# Side-chain changes in a nanobody against a Corynebacterium thioesterase domain

Target, a thioesterase domain-containing protein from Corynebacterium: MGKKGKLDALLEASVENGFDSSLNLNYVSVEQDEVRAAITIDSSLWQPAGIVHGGVFCSIVESVASAGATAWVLENSTERAFVGIANTTDFFRSVRDGGLTAIGRPLHQGRRTQVWSVEVFARDILVARGTLRGQNIRRG

Starting binder, a nanobody (VHH): QVQLVESGGGLVQAGGSLRLSCAASGSLASYSVVGWYRQAPGKQRELVAAILIDGTTYYADSVKGRFTLSRDNAKNTVYLQMNSLKPEDTAVYYCNVRYKSSYWGQGTQVTVSS

The predicted pose of the binder on its target:
Amino acid sequence: MGKKGKLDALLEASVENGFDSSLNLNYVSVEQDEVRAAITIDSSLWQPAGIVHGGVFCSIVESVASAGATAWVLENSTERAFVGIANTTDFFRSVRDGGLTAIGRPLHQGRRTQVWSVEVFARDILVARGTLRGQNIRRG
Amino acid sequence: QVQLVESGGGLVQAGGSLRLSCAASGSLASYSVVGWYRQAPGKQRELVAAILIDGTTYYADSVKGRFTLSRDNAKNTVYLQMNSLKPEDTAVYYCNVRYKSSYWGQGTQVTVSS
């Protein structure tokens, strides 16, 4: 199993049994320079007023950026792993139902630091965006 | 749990066309991702094209402009129209749907001769 195959298996497991399952998040493509994901909204993602919880958008930013950052590390620095350090997410519109599409792109990919931007859309309308800064740390 | 059956594969000369179909035993409308992957011998399975829950379509760069993905929810079927086929498109093509779990068809062989 090659590097891409190992990444795909880890992400699939996260979607089936990890936190991405709780987000209803499914990856469409994961590359070191772009990540696309789809999120299905159901009531498990709502805050009490019946719109998508702001934390859901923060979590989408974290997952999508971390997936792309990990793809980069696997190709460029196999002795390291990416760990998120700071997540700043802006919320532009409330969303109640339907689907979300997330697109992640790197702003910086260095030996020790990566910064990613993630945009979240509902029906082609930008509803949230965030930046995840993290570090490529040595594996134990 | 959904069953997926691919059809429409075969042998075609370079420059030719094929239309793949994937019939689902249940509704496709609720899946976050519905699409096609392919796997050539000795290679990893790769995404070819997908329709997302919001109707957005995504195509791998290697097939963009040549392949068209469409869906007929009334028939629970997704189609991949493949035009201008090249020998490098030779692979087993798999239908896939995803929502928390991932479901795959058995695959249909596409062979493009030069």
């Amino acid at each position: 199993m090659g590097k891409k195959g190992k990444l795909d298996a880890l992400l699939e497991a996260s979607v089936e049994n990890g936190f991405d399952s709780s987000l209803n998040l499914n990856y469409v493509s994961v590359e070191q320079d772009e990540v696309r994901a789809a999120i299905t909204i159901d009531s498990s993602l709502w805050q009490p007023a019946g719109i998508v919880h702001g934390g859901v958008f923060c979590s989408i930013v974290e997952s999508v950026a971390s997936a792309g950052a990990t793809a980069w590390v696997l190709e460029n620095s196999t002795e390291r792993a990416f760990v998120g350090i700071a997540n700043t997410t802006d919320f532009f519109r409330s969303v109640r139902d339907g689907g979300l599409t997330a697109i992640g792109r790197p702003l910086h990919q260095g030996r020790r630091t990566q910064v990613w931007s993630v945009e979240v859309f509902a029906r082609d309308i930008l509803v949230a965006r965030g930046t995840l800064r993290g570090q490529n740390i040595r594996r134990g | 749990q959904v069953q997926l059956v691919e059809s429409g594969g075969g042998l075609v000369q370079a420059g030719g066309s094929l239309r793949l179909s994937c019939a689902a035993s249940g509704s496709l409308a609720s899946y976050s991702v519905v699409g096609w992957y392919r796997q050539a011998p000795g290679k990893q399975r790769e995404l070819v094209a997908a329709i997302l829950i919001d109707g957005t379509t995504y195509y791998a760069d290697s097939v963009k402009g040549r392949f068209t993905l469409s869906r007929d929810n009334a028939k629970n079927t997704v189609y991949l129209q493949m035009n201008s086929l090249k020998p490098e498109d030779t692979a087993v093509y798999y239908c896939n749907v995803r929502y928390k779990s991932s479901y795959w068809g058995q695959g249909t062989q596409v062979t493009v001769s030069s």

The site lies mainly on the target's strands. Target Val28, Ala38 and Thr101 offer a surface for nonpolar packing, while Asn26, Arg36, Thr40 and the loop residue Asn24 offer polar groups. Numbering is sequential along each chain and follows no antibody scheme. All structures and binding effects here are computed, not measured.

## CDR1 and the other binding loops

Round 1. Binder Ser32, in CDR1, hydrogen-bonds to target Asn26 and Thr40, and binder Lys100, in CDR3, to target Asn24. What does changing serine 32 to tyrosine and lysine 100 to phenylalanine do to the strength of the complex?

Prediction: It weakens it greatly, leaving no reliable binding pose. Aromatic rings may fit poorly among these polar partners, though this pair cannot show which change matters. The starting design stays.

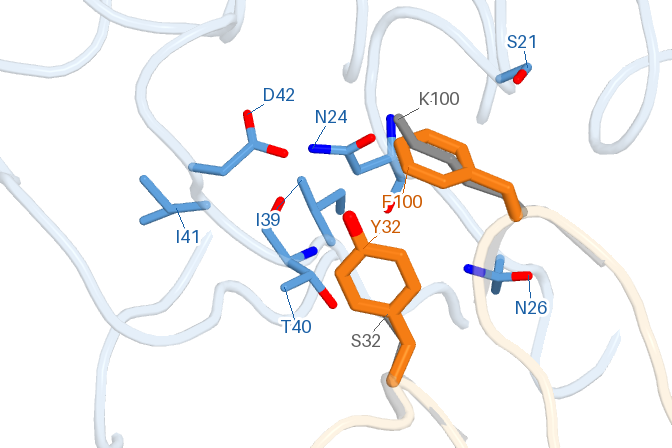
Serine 32 to tyrosine and lysine 100 to phenylalanine, overlaid on the earlier pose near target Asn24, Asn26 and Thr40, with old side chains gray, new ones orange and target residues blue. Only one of the repeated predictions is pictured each time, with dashes for its possible hydrogen bonds; the text follows the consensus of the predictions, so the two can differ.

Round 2. Binder Tyr58, in CDR2, rests against target Val28 and Arg36, while Ser32 has the bonds just described. With serine 32 to arginine and tyrosine 58 to arginine, is binding stronger or weaker?

Prediction: Much weaker, with no dependable pose. Crowding at position 32 or charge repulsion from target Arg36 could be responsible.

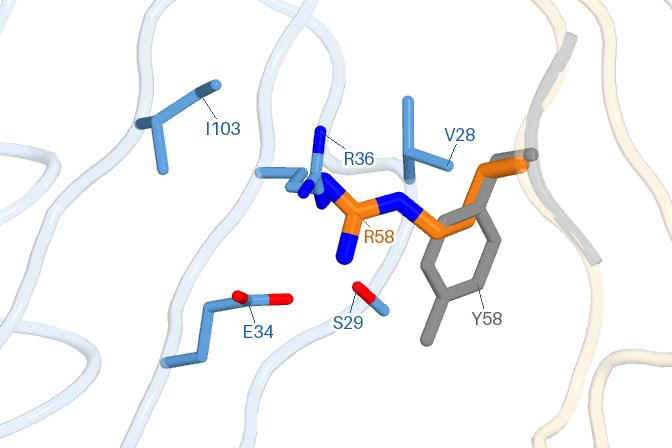
Tyrosine 58 to arginine, overlaid on the earlier pose near target Val28, Glu34 and Arg36.

## CDR3 beside target Asn26

Round 3. Binder Arg98 lies against target Asn26 and hydrogen-bonds to the backbone of target Tyr27. Does changing arginine 98 to lysine give a better binder?

Prediction: Yes, and the change is carried forward. Lys98 keeps the positive charge and the Asn26 contact but loses the backbone bond. Binder Ser32 also loses its bond to Asn26, and binder Ile53 its packing with target Thr40. These losses do not explain the gain.

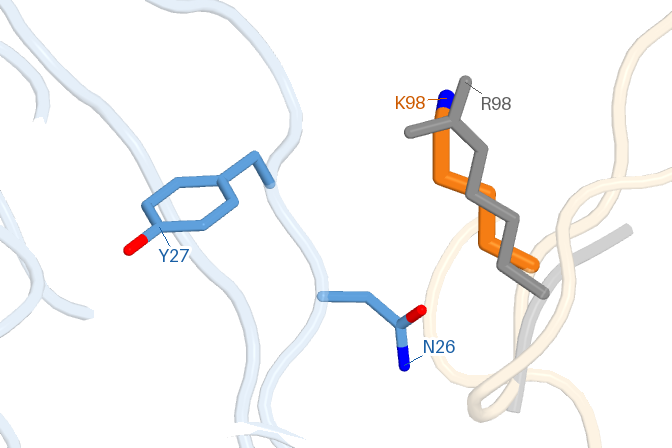
Arginine 98 to lysine beside target Asn26 and Tyr27.

Round 4. Binder Lys100 hydrogen-bonds to target Asn24 and, through its backbone, to target Asn26. What happens to binding with lysine 100 to phenylalanine alone?

Prediction: It gets far weaker, and no convincing pose emerges. Phenylalanine cannot replace the side-chain hydrogen bond, which probably matters. This change might also suffice to account for round 1.

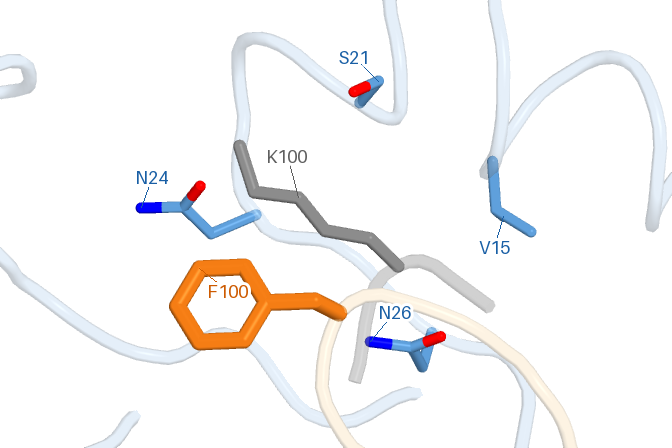
Lysine 100 to phenylalanine, overlaid on the earlier pose near target Ser21, Asn24 and Asn26.

Round 5. Binder Ser101 only grazes target Glu16 and Asn26. How does changing serine 101 to glutamine affect the strength of the complex?

Prediction: It weakens it. Gln101 retains just a faint contact with Asn26, so the longer side chain seems to gain nothing. Such marginal contacts explain little.

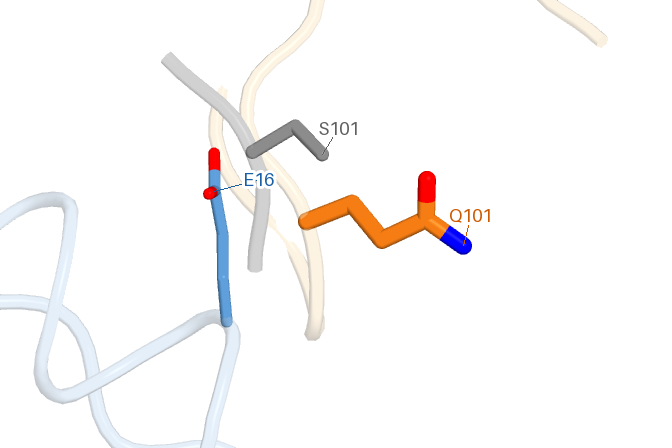
Serine 101 to glutamine near target Glu16.

## The strand surface and the edge of CDR3

Round 6. Binder Leu52, in CDR2, sits against target Val28 and Thr101. Is binding stronger or weaker after changing leucine 52 to tyrosine?

Prediction: Far weaker, and the binder cannot be placed with confidence. The larger, rigid ring may not fit where leucine does.

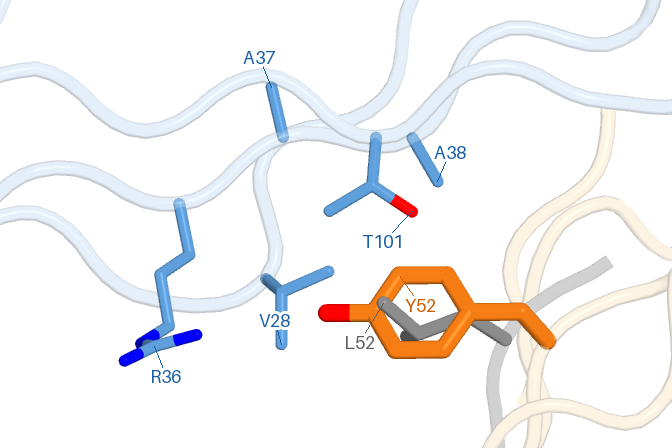
Leucine 52 to tyrosine among target Val28, Ala38 and Thr101.

Round 7. Binder Ser32 hydrogen-bonds to target Thr40, and binder Lys98 leans on target Asn26. Does a version with serine 32 to phenylalanine and lysine 98 to serine bind better than the best design so far?

Prediction: No, it is much poorer and lacks a reliable pose. Losing the hydroxyl at 32 or the reach and charge at 98 could each contribute.

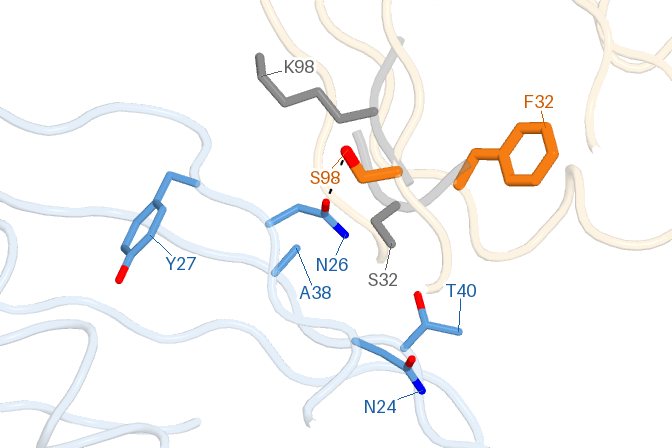
Serine 32 to phenylalanine and lysine 98 to serine near target Asn26, Tyr27 and Thr40.

Round 8. Binder Lys98 still contacts target Asn26. What happens to binding if the only change is lysine 98 to asparagine?

Prediction: It drops sharply, with no trustworthy pose. Since arginine and lysine both support a modelled complex, this position probably needs length, positive charge or both.

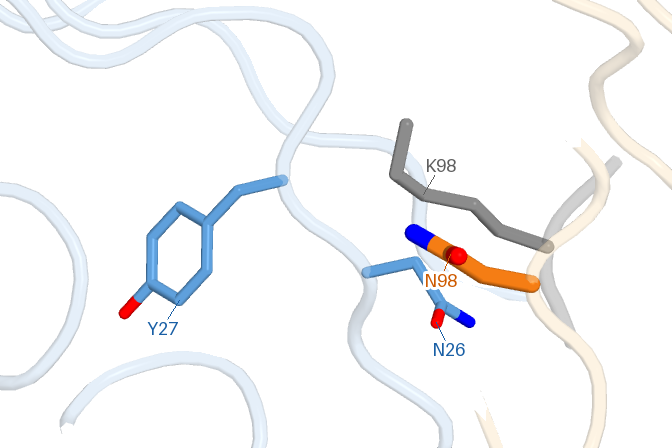
Lysine 98 to asparagine, overlaid on the earlier pose beside target Asn26 and Tyr27.

Round 9. Binder Ser102 brushes Glu12 and Glu16 on a target helix. What does changing serine 102 to histidine do to the complex?

Prediction: It weakens it greatly. His102 packs against Glu12, and binder Ser32 and Lys98 gain hydrogen bonds to target Asn26 and the Tyr27 backbone, respectively. However, binder Tyr37, in the framework, loses its bond to the backbone of target Val28. The binder may shift at a cost that the new contacts cannot repay.

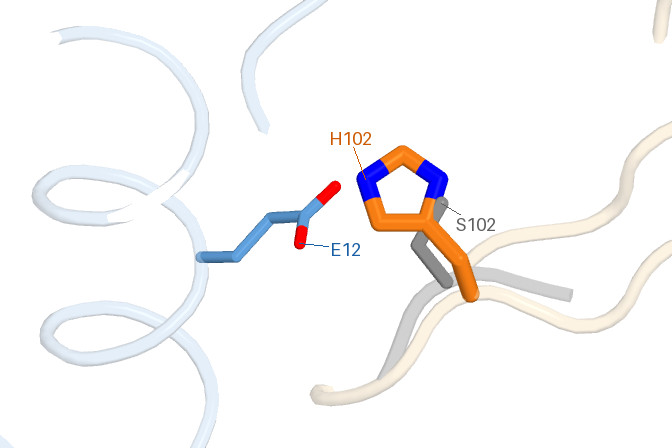
Serine 102 to histidine beside target Glu12.

Round 10. Binder Leu52 remains against target Val28 and Thr101. Does changing leucine 52 to glycine make binding stronger or weaker?

Prediction: Much weaker, without a credible pose. Removing the side chain likely sacrifices nonpolar packing and may loosen the loop. Together with round 6, this suggests that size matters in both directions.

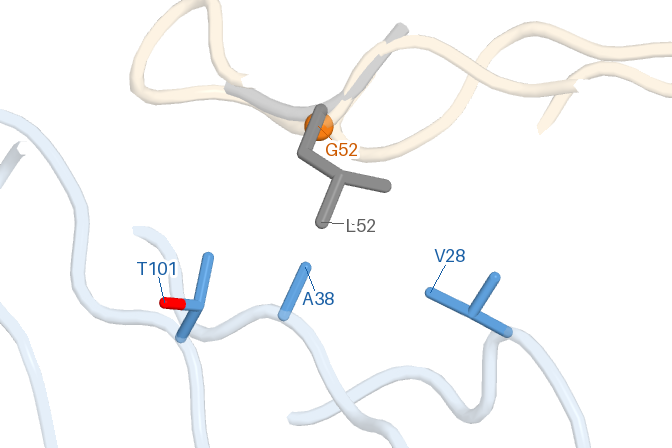
Leucine 52 to glycine, overlaid on the earlier pose near target Val28, Ala38 and Thr101.

## Around target Arg36, Ala38 and Thr40

Round 11. In the best design so far, binder Tyr58 hydrogen-bonds to target Glu34 and lies against target Arg36. Does changing tyrosine 58 to glutamine make a better binder?

Prediction: Yes, a far better one, and Gln58 is kept alongside Lys98. It gives up the Glu34 bond but both packs against Arg36 and hydrogen-bonds to it, while binder Thr56 gains contact with target Arg123. The flexible amide, a good hydrogen-bond acceptor, probably suits arginine better than the ring does here.

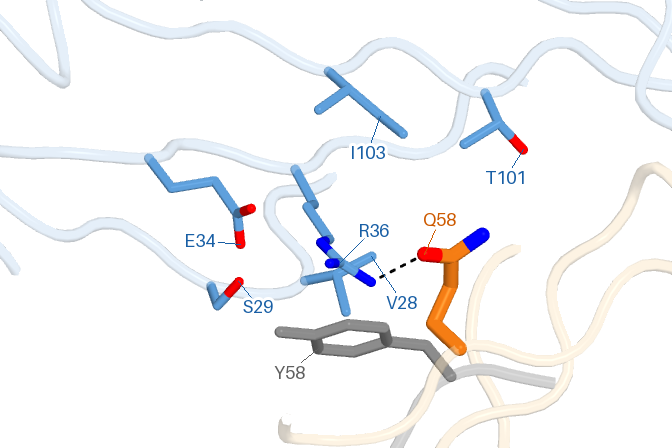
Tyrosine 58 to glutamine near target Val28, Glu34 and Arg36.

Round 12. Binder Ser32 bonds to target Thr40, and binder Lys98 touches target Asn26. What happens to binding with serine 32 to asparagine and lysine 98 to histidine?

Prediction: It gets much weaker. Yet Asn32 hydrogen-bonds to target Asn26, Thr40 and the backbones of Asn24 and Ala38, while His98 contacts Asn26 and bonds to the target's Tyr27 backbone. The contacts do not explain the decline, although losing lysine's charge is one possibility.

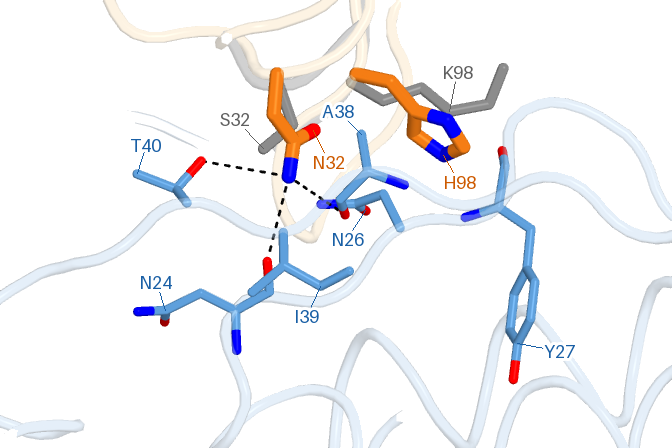
Serine 32 to asparagine and lysine 98 to histidine near target Asn24, Asn26, Tyr27, Ala38 and Thr40.

Round 13. Binder Val33 lightly touches target Asn26, Val28 and Ala38. What does changing valine 33 to threonine do to binding strength?

Prediction: It reduces it severely, leaving the pose uncertain. The two side chains have similar shapes, so the cost may come from putting a hydroxyl in nonpolar surroundings.

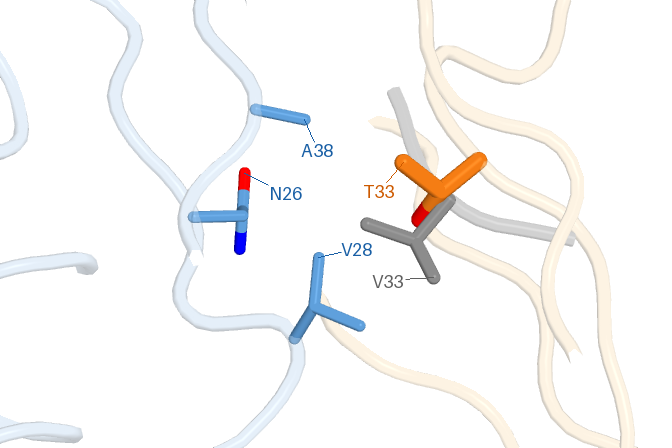
Valine 33 to threonine, overlaid on the earlier pose near target Asn26, Val28 and Ala38.

Round 14. Binder Ala50 just reaches target Val28, and binder Ile53 rests on target Gly99. With alanine 50 to glutamate and isoleucine 53 to serine, is binding stronger or weaker?

Prediction: Far weaker, with no well-defined pose. A charge buried beside Val28 and lost packing at Gly99 are both plausible causes, and this round cannot separate them.

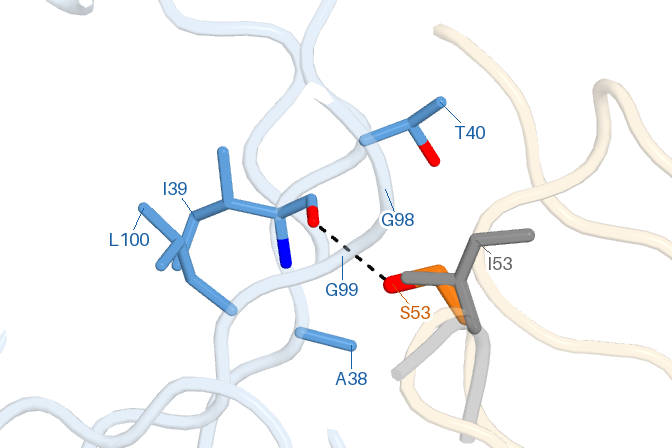
Isoleucine 53 to serine near target Thr40 and Gly99.

Round 15. Binder Ser32 bonds to target Thr40, whereas binder Tyr59 has no lasting target contact. Does changing serine 32 to threonine and tyrosine 59 to tryptophan improve on the best design so far?

Prediction: Yes, and both changes are kept. Thr32 preserves the Thr40 bond and adds packing with target Ala38 and Ile39, plausibly through its extra methyl group. The backbone of Trp59 hydrogen-bonds to target Arg36. Either change, or both, may supply the gain.

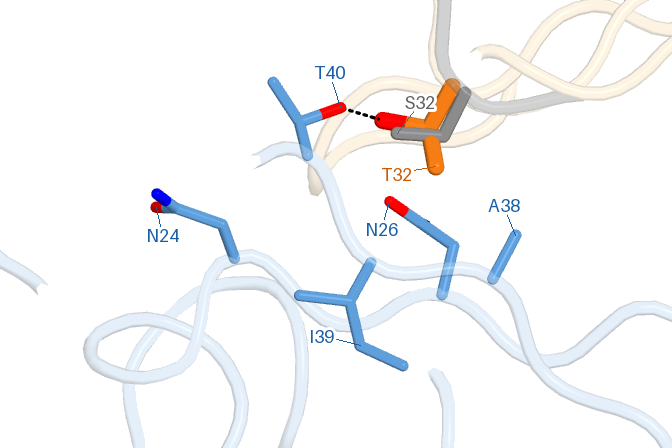
Serine 32 to threonine beside target Ala38, Ile39 and Thr40.

## The helix edge and the nonpolar patch

Round 16. Binder Ser101 now skims only target Glu16. What happens to binding with serine 101 to asparagine?

Prediction: It is roughly unchanged, so serine stays. Asn101 packs against Glu16, but closer contact at this edge appears to add little.

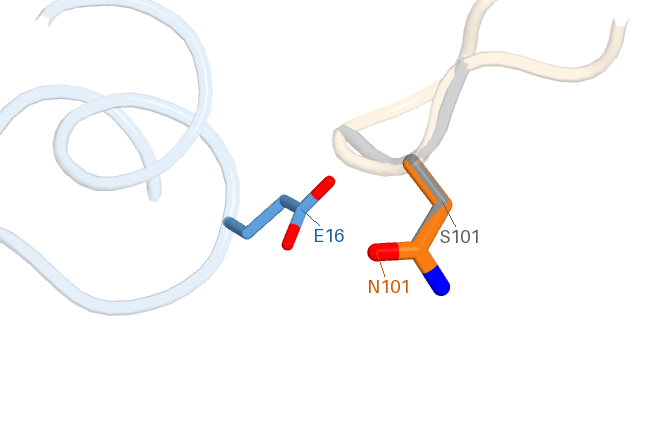
Serine 101 to asparagine beside target Glu16.

Round 17. Binder Leu52 now nestles against target Val28, Ala38 and Thr101. What does changing leucine 52 to histidine do to the strength of the complex?

Prediction: It weakens it greatly, and no reliable pose remains. A polar ring probably matches this patch poorly. As with tyrosine and glycine, the result points to leucine's shape and nonpolar character.

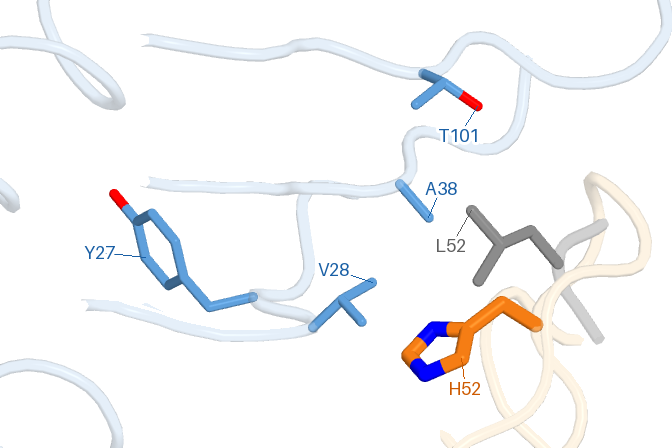
Leucine 52 to histidine among target Val28, Ala38 and Thr101.

## The whole interface

The best design overall comes from round 15 and is predicted to bind far better than the start. It carries serine 32 to threonine, tyrosine 58 to glutamine, tyrosine 59 to tryptophan and arginine 98 to lysine.

Final sequence: QVQLVESGGGLVQAGGSLRLSCAASGSLASYTVVGWYRQAPGKQRELVAAILIDGTTQWADSVKGRFTLSRDNAKNTVYLQMNSLKPEDTAVYYCNVKYKSSYWGQGTQVTVSS

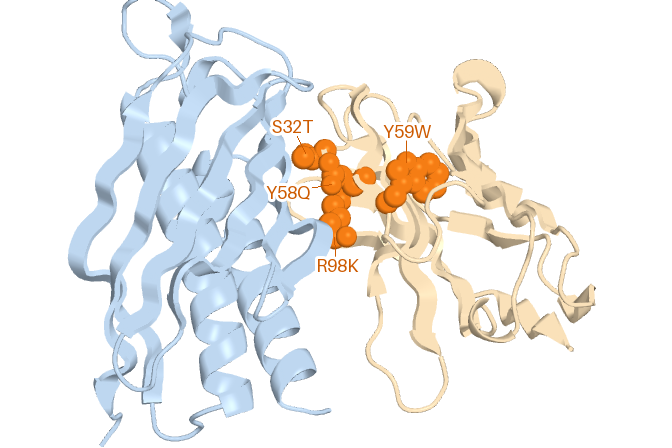
The final complex, with the target pale blue, the binder pale orange and side chains that differ from the start as orange spheres.

The predictions favor a closely fitted nonpolar center: leucine at binder position 52 against target Val28, Ala38 and Thr101, with valine at 33 nearby. Around it, they favor glutamine at 58 for target Arg36, lysine at 98 against target Asn26, and lysine at 100 bonding to target Asn24. A small hydroxyl-bearing residue at 32 suits target Thr40, although threonine's advantage is seen only together with Trp59.

Several binder positions that are never varied also support the modelled interface. Tyr37 and Leu47 meet target Val28, Asp54 bonds to target Thr101 and Arg123, and Tyr99 lies against target Thr40.

The predictions disfavor tyrosine, histidine or glycine at binder position 52, threonine at 33, asparagine at 98, phenylalanine at 100, glutamine at 101 and histidine at 102. Bulky residues at 32, glutamate at 50, serine at 53 and arginine at 58 are also suspect, but only on the evidence of paired changes. Overall, they favor side chains of matching size and polarity over simply adding contacts.